A binder to this MoaD/ThiS family protein faces a chemically mixed site, where nonpolar side chains on the strands lie beside loops carrying amides and acids. Covering the nonpolar surface displaces water favorably, but any polar group buried along with it needs a new partner. The binder here is a nanobody, mutated in successive variants that are each built on and compared with the running best. Nothing has been tested at the bench: all structures and effects on binding are computed.

Target sequence: MSNVSVKVLLFATFRKKYGSKELTIECDGTLKGLIESASRILGGEFYSDVYNSERGMVRDDLIFTVNGRNIKDLKGDIELKDGDVVAIFPPLAGGINSSKLIEV

Starting nanobody: QVQLVESGGGLVQAGGSLRLSCAASGRTSNIILMGWFRQAPGKERDIVAAIFTFDDKTYYADSVKGRFTISRDNAKNTVYLQMNSLKPEDTAVYYCNAIVWDPEHRGFYDSWGQGTQVTVSS

Here is the predicted structure of the unmutated complex.
């Protein structure tokens, strides 16, 4: 059973792709759980857009913040709490090597 | 409250260069991302380049890679766009944008400049 309610903010081309700039997501407090829950609402492409399942982590070509702080600056397992704000910024121009993710 | 002021636009011949500046003022310490967008007549506003303030990671639209360079001066809260090898299709109004964290309301807000016109003639 999900324990936390997290606000997810989408920016730039994610807003156009998913048609939403913000969502409230119920999840188990993990980054993976948040992303899985959000992808059930936004569609299955969201999971692969944000999460690298081979490495078991958020894609490192994104900027992903929790309460304004980049997750790359956080140590250990990240635990989300009720009312946390997650912000996700896509790779600009469709990622480092592709413009297909930025069709406007 | 963050205010952005662009400068450096103008008329230039194809192949030429321009340097755009965007000066940020107000509560600038909470800016997490600054960037340049452009809007040509009859088109939607499109990303050109962006820079993150906490690690200076940069991104470029494919159409400008190798020709445009975004950079930042932390001491002056100013972002630059060096535009080389300009083409007529670069003609647009260029807007500066900042994404700012508001810890009081636990959210982000956009700040936009008023824009600066770049016109590239053949």
């Amino acid at each position: 059973m999900s324990n936390v309610s997290v606000k997810v903010l989408l920016f730039a081309t994610f807003r156009k792709k998913y048609g939403s700039k913000e969502l409230t997501i119920e999840c188990d407090g993990t980054l993976k759980g948040l992303i899985e829950s959000a992808s059930r609402i936004l569609g299955g492409e969201f999971y692969s857009d944000v999460y690298n399942s081979e490495r078991g982590m958020v894609r490192d070509d994104l900027i992903f913040t929790v309460n304004g702080r980049n997750i790359k600056d956080l140590k250990g397992d990240i635990e989300l709490k009720d009312g946390d704000v997650v912000a996700i910024f896509p790779p600009l121009a469709g990622g480092i090597n592709s413009s297909k993710l930025i069709e406007v | 409250q963050v205010q952005l002021v662009e400068s450096g636009g103008g008329l230039v011949q194809a192949g030429g260069s321009l340097r755009l500046s965007c000066a940020a003022s107000g509560r600038t310490s909470n800016i997490i991302l600054m960037g340049w967008f452009r809007q040509a007549p009859g088109k939607e506003r499109d990303i050109v380049a962006a820079i993150f303030t906490f690690d200076d990671k940069t991104y470029y639209a494919d159409s400008v890679k190798g020709r445009f360079t975004i950079s930042r001066d932390n001491a002056k809260n100013t972002v630059y766009l060096q535009m080389n090898s300009l083409k007529p299709e670069d003609t647009a109004v260029y807007y500066c944008n900042a994404i700012v964290w508001d810890p009081e309301h636990r959210g982000f807000y956009d700040s936009w400049g008023q824009g600066t016109q770049v016109t590239v003639s053949s």

Residues are numbered sequentially along each chain, not by an antibody scheme, and all mutations are in the binder. In the starting model, CDR1 and CDR2 lie against the target around I63, F89 and L92, while CDR3 reaches target L9, F11, N67 and V85.

The first variant is I32V+F52N+K57R. In CDR1, I32 rests on target F89; in CDR2, F52 covers target I63 and F89, and K57 grazes target D60 and D61. The result is greatly improved predicted binding, and this becomes the running best. V32 keeps F89, N52 keeps I63, and R57 forms a salt bridge with D60. Binder L33 gains target I63 and L92, although binder R106 loses its salt bridge to target D84. Better charge pairing and repacking plausibly contribute, but no single mutation can be credited.

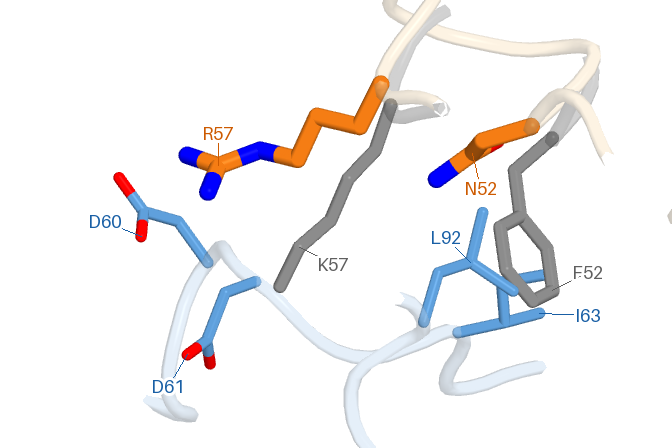
K57R and F52N near target D60, D61, I63 and L92, with the old binder laid onto the new pose, old side chains gray, new ones orange and target residues blue. Throughout, dashed lines are the polar contacts of just the one model drawn; the text goes by what most predictions agree on, which may be fewer bonds.

I99M+R106F alters CDR3, where I99 contacts target F89, I102 and V104, and R106 hydrogen-bonds to target N67 and the G83 backbone while lying against V85. Binding probably deteriorates sharply. The model finds no reliable placement for this binder. Phenylalanine cannot supply arginine's hydrogen bonds, though the methionine may also be responsible.

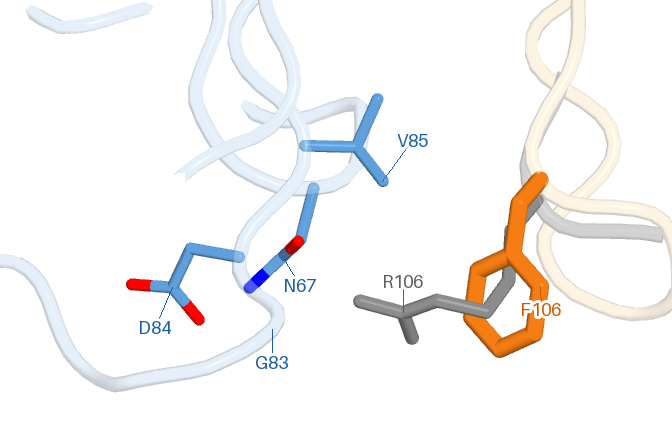
R106F laid onto the earlier design's pose, near target N67, G83, D84 and V85.

Y59I replaces a CDR2 tyrosine lying against target L92 and I96. The model indicates that the interface stays about as strong, and the mutation is not kept. I59 retains L92 but not I96, suggesting that a smaller nonpolar side chain suffices here.

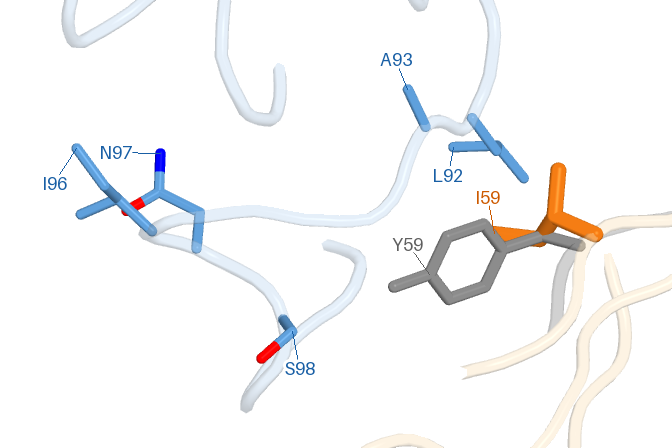
Y59I beside target L92, A93 and I96.

D56G+H105R changes residues in CDR2 and CDR3 that have no persistent contact with the target. With these mutations, predicted affinity rises, and both are carried forward. Neither new residue engages the target, so the contacts leave the gain unexplained; loop flexibility or overall charge may be involved.

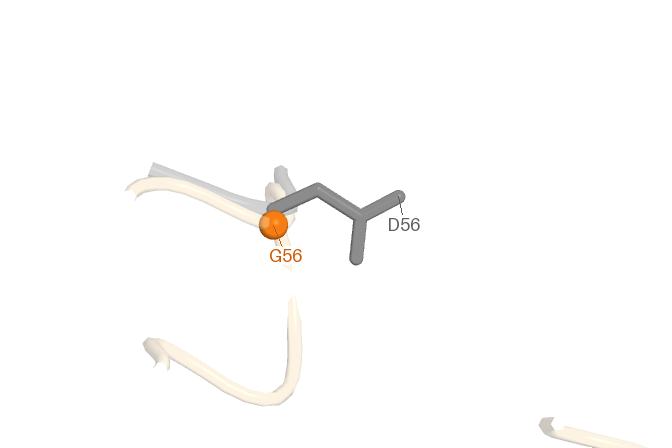
D56G, with no target residue close enough to be drawn.

W101N replaces a CDR3 tryptophan that lies over target N67, G68 and V85 and hydrogen-bonds to the N67 backbone. This binder is predicted to bind far more weakly than the running best, and no dependable complex emerges. Asparagine can donate a hydrogen bond, but presumably lacks the reach and broad face of the indole.

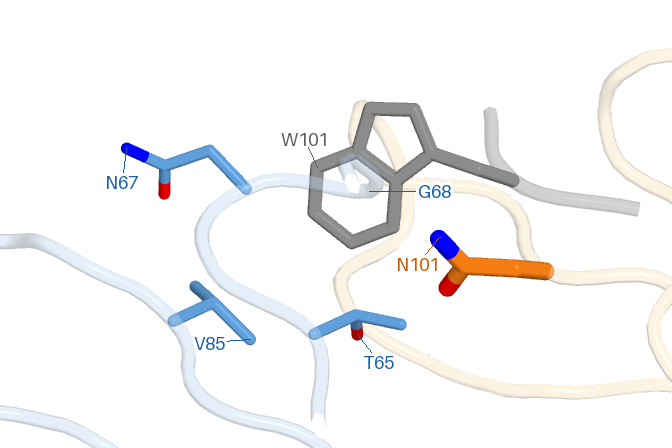
W101N near target T65, N67, G68 and V85.

Y59I+R106M+D110E combines changes to Y59, on target L92 and I96; R106, at target N67, G83 and V85; and CDR3 residue D110, which skims target K100, I102 and V104. The variant should bind less tightly than the running best. I59 contacts L92 and A93, E110 remains peripheral, and M106 keeps V85 without the hydrogen bonds. Since Y59I alone was tolerated, those lost bonds are a likely cause.

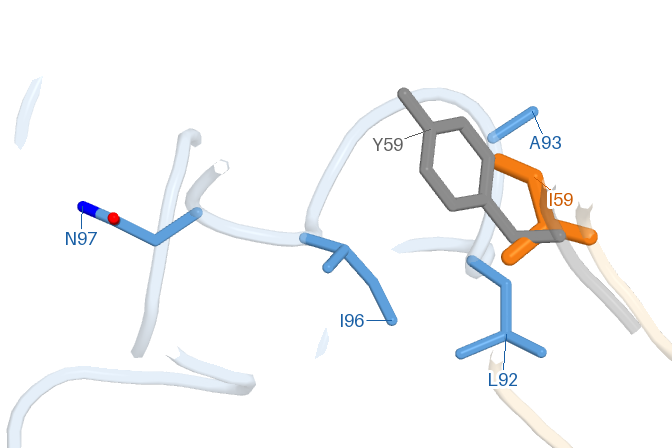
Y59I next to target L92, A93 and I96.

V32F+G35P+A50R enlarges residues that only brush the target: V32 near I63, T65, G68 and F89, G35 near L101, and A50 near L92. The prediction is much poorer binding, with no well-defined pose. The added bulk may crowd the interface, or proline may distort the nanobody's strand; these effects cannot be separated.

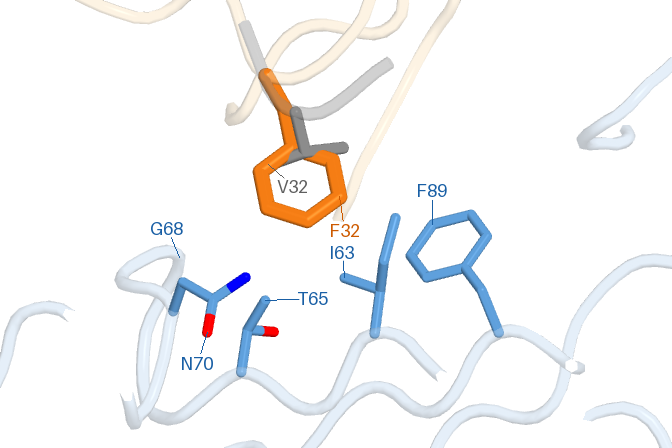
V32F among target I63, T65, G68, N70 and F89.

D55N neutralizes a CDR2 aspartate that forms a salt bridge with target K72. Binding probably deteriorates. N55 instead hydrogen-bonds to the target D60 backbone, while binder R57 loses its own bond to that backbone and is no longer close to K72. The neutral bond apparently does not repay the lost charge pair.

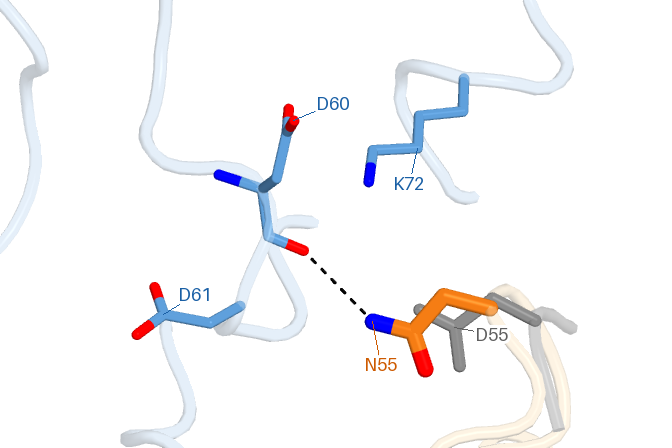
D55N near target D60, D61 and K72.

In L33N+A50G+I51F, the outgoing CDR1 leucine sits among target I63, L92, L101 and I102, whereas A50 and I51 merely graze target L92. The modelled interface weakens greatly. The pose shifts, and none of the new residues holds a lasting contact. A polar amide is probably ill suited to the leucine's nonpolar surroundings, although the accompanying mutations may contribute.

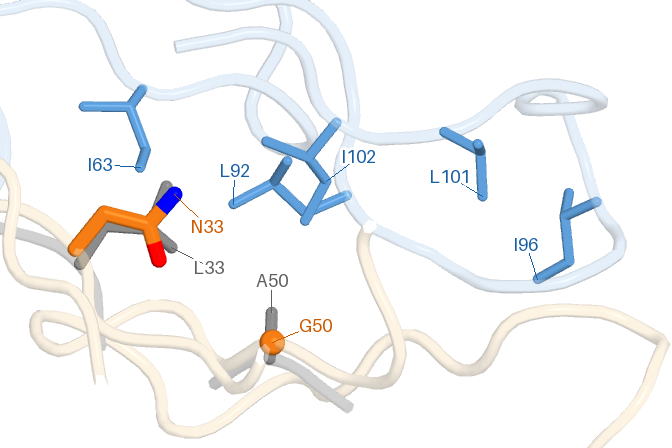
L33N and A50G near target I63, L92, L101 and I102.

D110E, now alone, lengthens the acid that skims target K100, I102 and V104. Predicted affinity holds, and the running best is unchanged. E110 makes only glancing contact with target K100, I102 and E103, so extra reach seems to offer little. This further implicates R106M in the earlier combination.

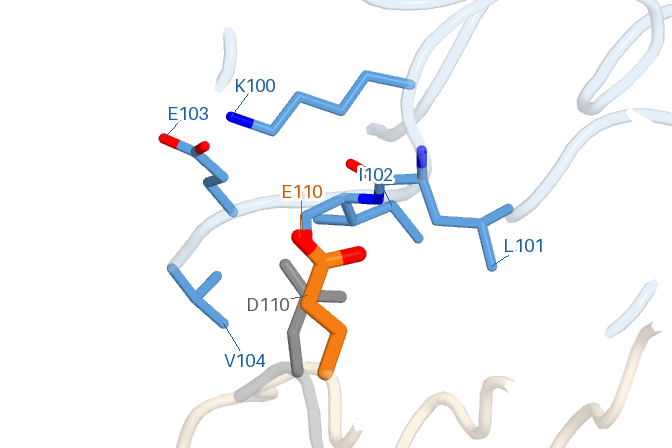
D110E alongside target K100, I102, E103 and V104.

W101G removes the side chain that covers target N67, G68 and V85. This binder is expected to bind far more weakly than the running best, and cannot be placed reliably. Together with W101N, the result suggests that the large ring anchors CDR3.

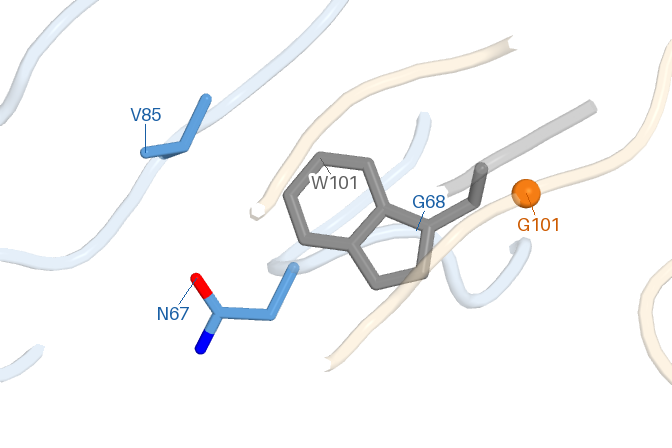
W101G near target N67, G68 and V85.

N52S+D55N changes N52, which rests on target I63, along with the aspartate paired with target K72. The variant should bind less tightly than the running best. S52 only brushes target I63 and L92, and N55 forms no salt bridge. Because D55N alone is also unfavorable, the serine need not be the cause.

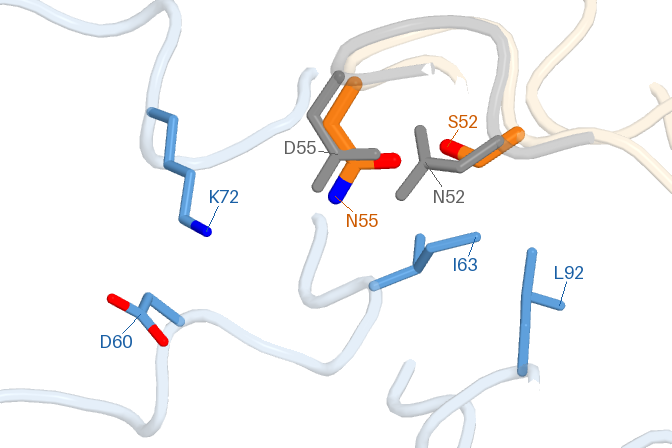
D55N and N52S near target D60, I63, K72 and L92.

D110N exchanges the acid at the edge of target K100, I102 and V104 for an amide of similar size. The outcome is improved predicted binding, and the mutation joins the running best. N110 lies against target I102 and hydrogen-bonds to its backbone, and binder framework residues F37 and W112 also gain I102. Unlike aspartate or glutamate, asparagine can donate a side-chain hydrogen bond and brings no charge to this largely nonpolar stretch, which may explain its advantage.

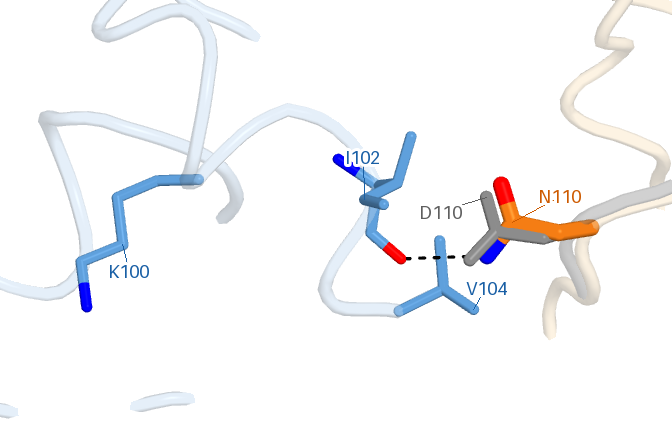
D110N beside target K100, I102 and V104.

S29D+M34V+T53A alters CDR1 and CDR2 positions that make no sustained contact with the target. Binding probably persists about unchanged, and the mutations are not retained. The new residues also stay clear, while binder F54 moves from target K72 and D73 to I63 and T65, apparently an even exchange.

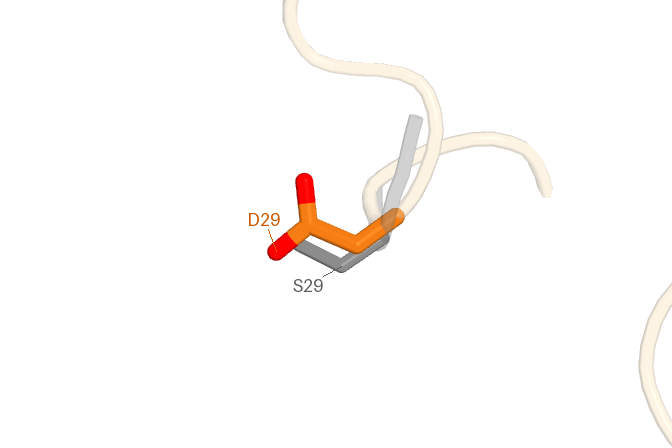
S29D, which has no target residue near enough to show.

V32S+N52Y+F54K replaces V32 on target F89, N52 on target I63, and the CDR2 ring of F54 against target N70, K72 and D73. The model indicates a much weaker interface. Y52 keeps I63, but S32 leaves F89, K54 scarcely reaches D73, and binder R57 loses its salt bridge to target D60. Reduced nonpolar contact and added positive charge near K72 are both plausible causes.

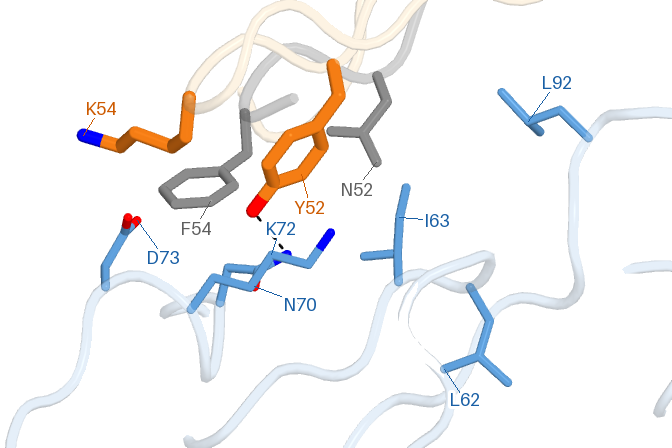
N52Y and F54K near target I63, N70, K72 and D73.

F54G+R57K+R106E changes F54 at target N70, K72 and D73, R57 at target D60 and D61, and R106 at target N67, G83 and V85. With these mutations, predicted affinity falls. K57 preserves the salt bridge and backbone bond to D60, but G54 makes little contact and E106 retains only V85. The missing ring and the lost hydrogen bonds at position 106 are the likelier explanations.

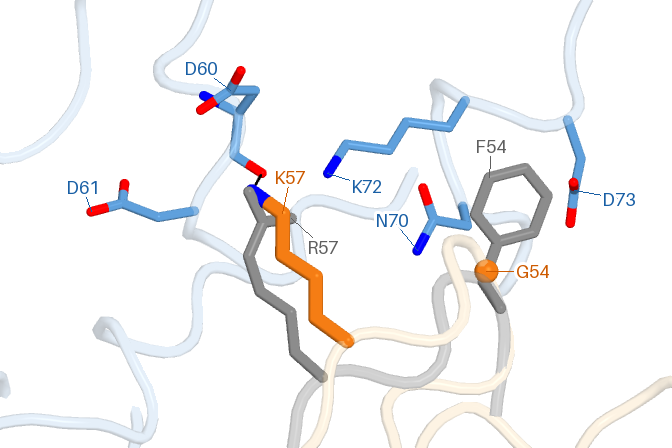
R57K and F54G near target D60, D61, N70, K72 and D73.

D55K+F108L reverses the charge facing target K72 and shrinks a CDR3 phenylalanine set against target L9, F11, A87 and V104. This binder is predicted to bind far more weakly than the running best. K55 has no stable contact, while L108 keeps F11 and V104 and gains F89 but loses L9 and A87. The broken salt bridge probably matters, as with D55N, and the smaller side chain at 108 may compound it.

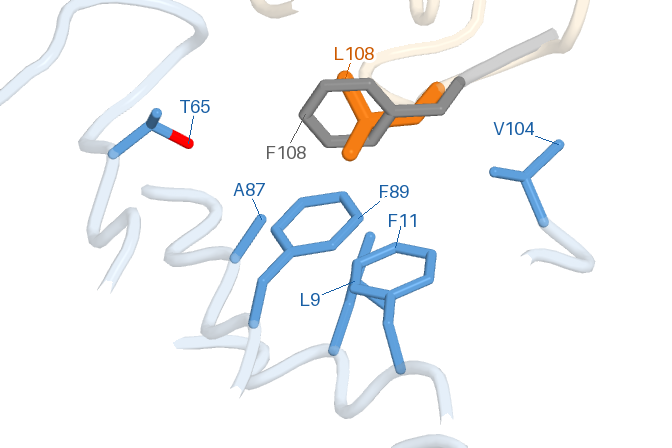
F108L among target L9, F11, A87, F89 and V104.

The best design overall carries I32V+F52N+D56G+K57R+H105R+D110N. Its interface is modelled with confidence, and it is predicted to bind far better than the starting nanobody.

Final sequence: QVQLVESGGGLVQAGGSLRLSCAASGRTSNIVLMGWFRQAPGKERDIVAAINTFDGRTYYADSVKGRFTISRDNAKNTVYLQMNSLKPEDTAVYYCNAIVWDPERRGFYNSWGQGTQVTVSS

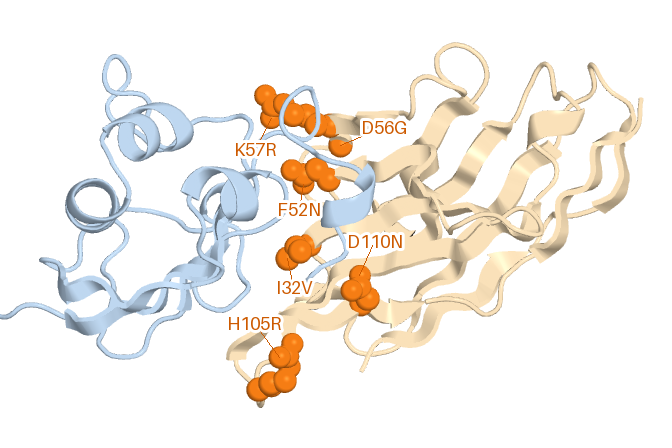
The final complex, with the target pale blue, the binder pale orange and side chains that differ from the start as orange spheres.

For this target, the predictions favor a nonpolar center with well-matched polar groups around it. Single mutations give the clearest support for a large aromatic at binder position 101 over target N67, G68 and V85, an acid at 55 facing target K72, and a neutral amide at 110 beside the target I102 backbone. Combined mutations suggest keeping arginine at 106 for target N67 and G83, and a basic residue at 57 for target D60. They also point to aliphatic side chains at 32, 33 and 99 against target I63, F89, L92 and L101, and to aromatic rings at 54, beside target K72, and 108, on target L9 and F11. Binder position 59 tolerates isoleucine as well as tyrosine. The changes to avoid, on these predictions, are shrinking W101, removing the negative charge at 55 and, less certainly, giving up the hydrogen bonds of R106, putting polar residues in the nonpolar center, or adding bulk at 32, 35 and 50 together.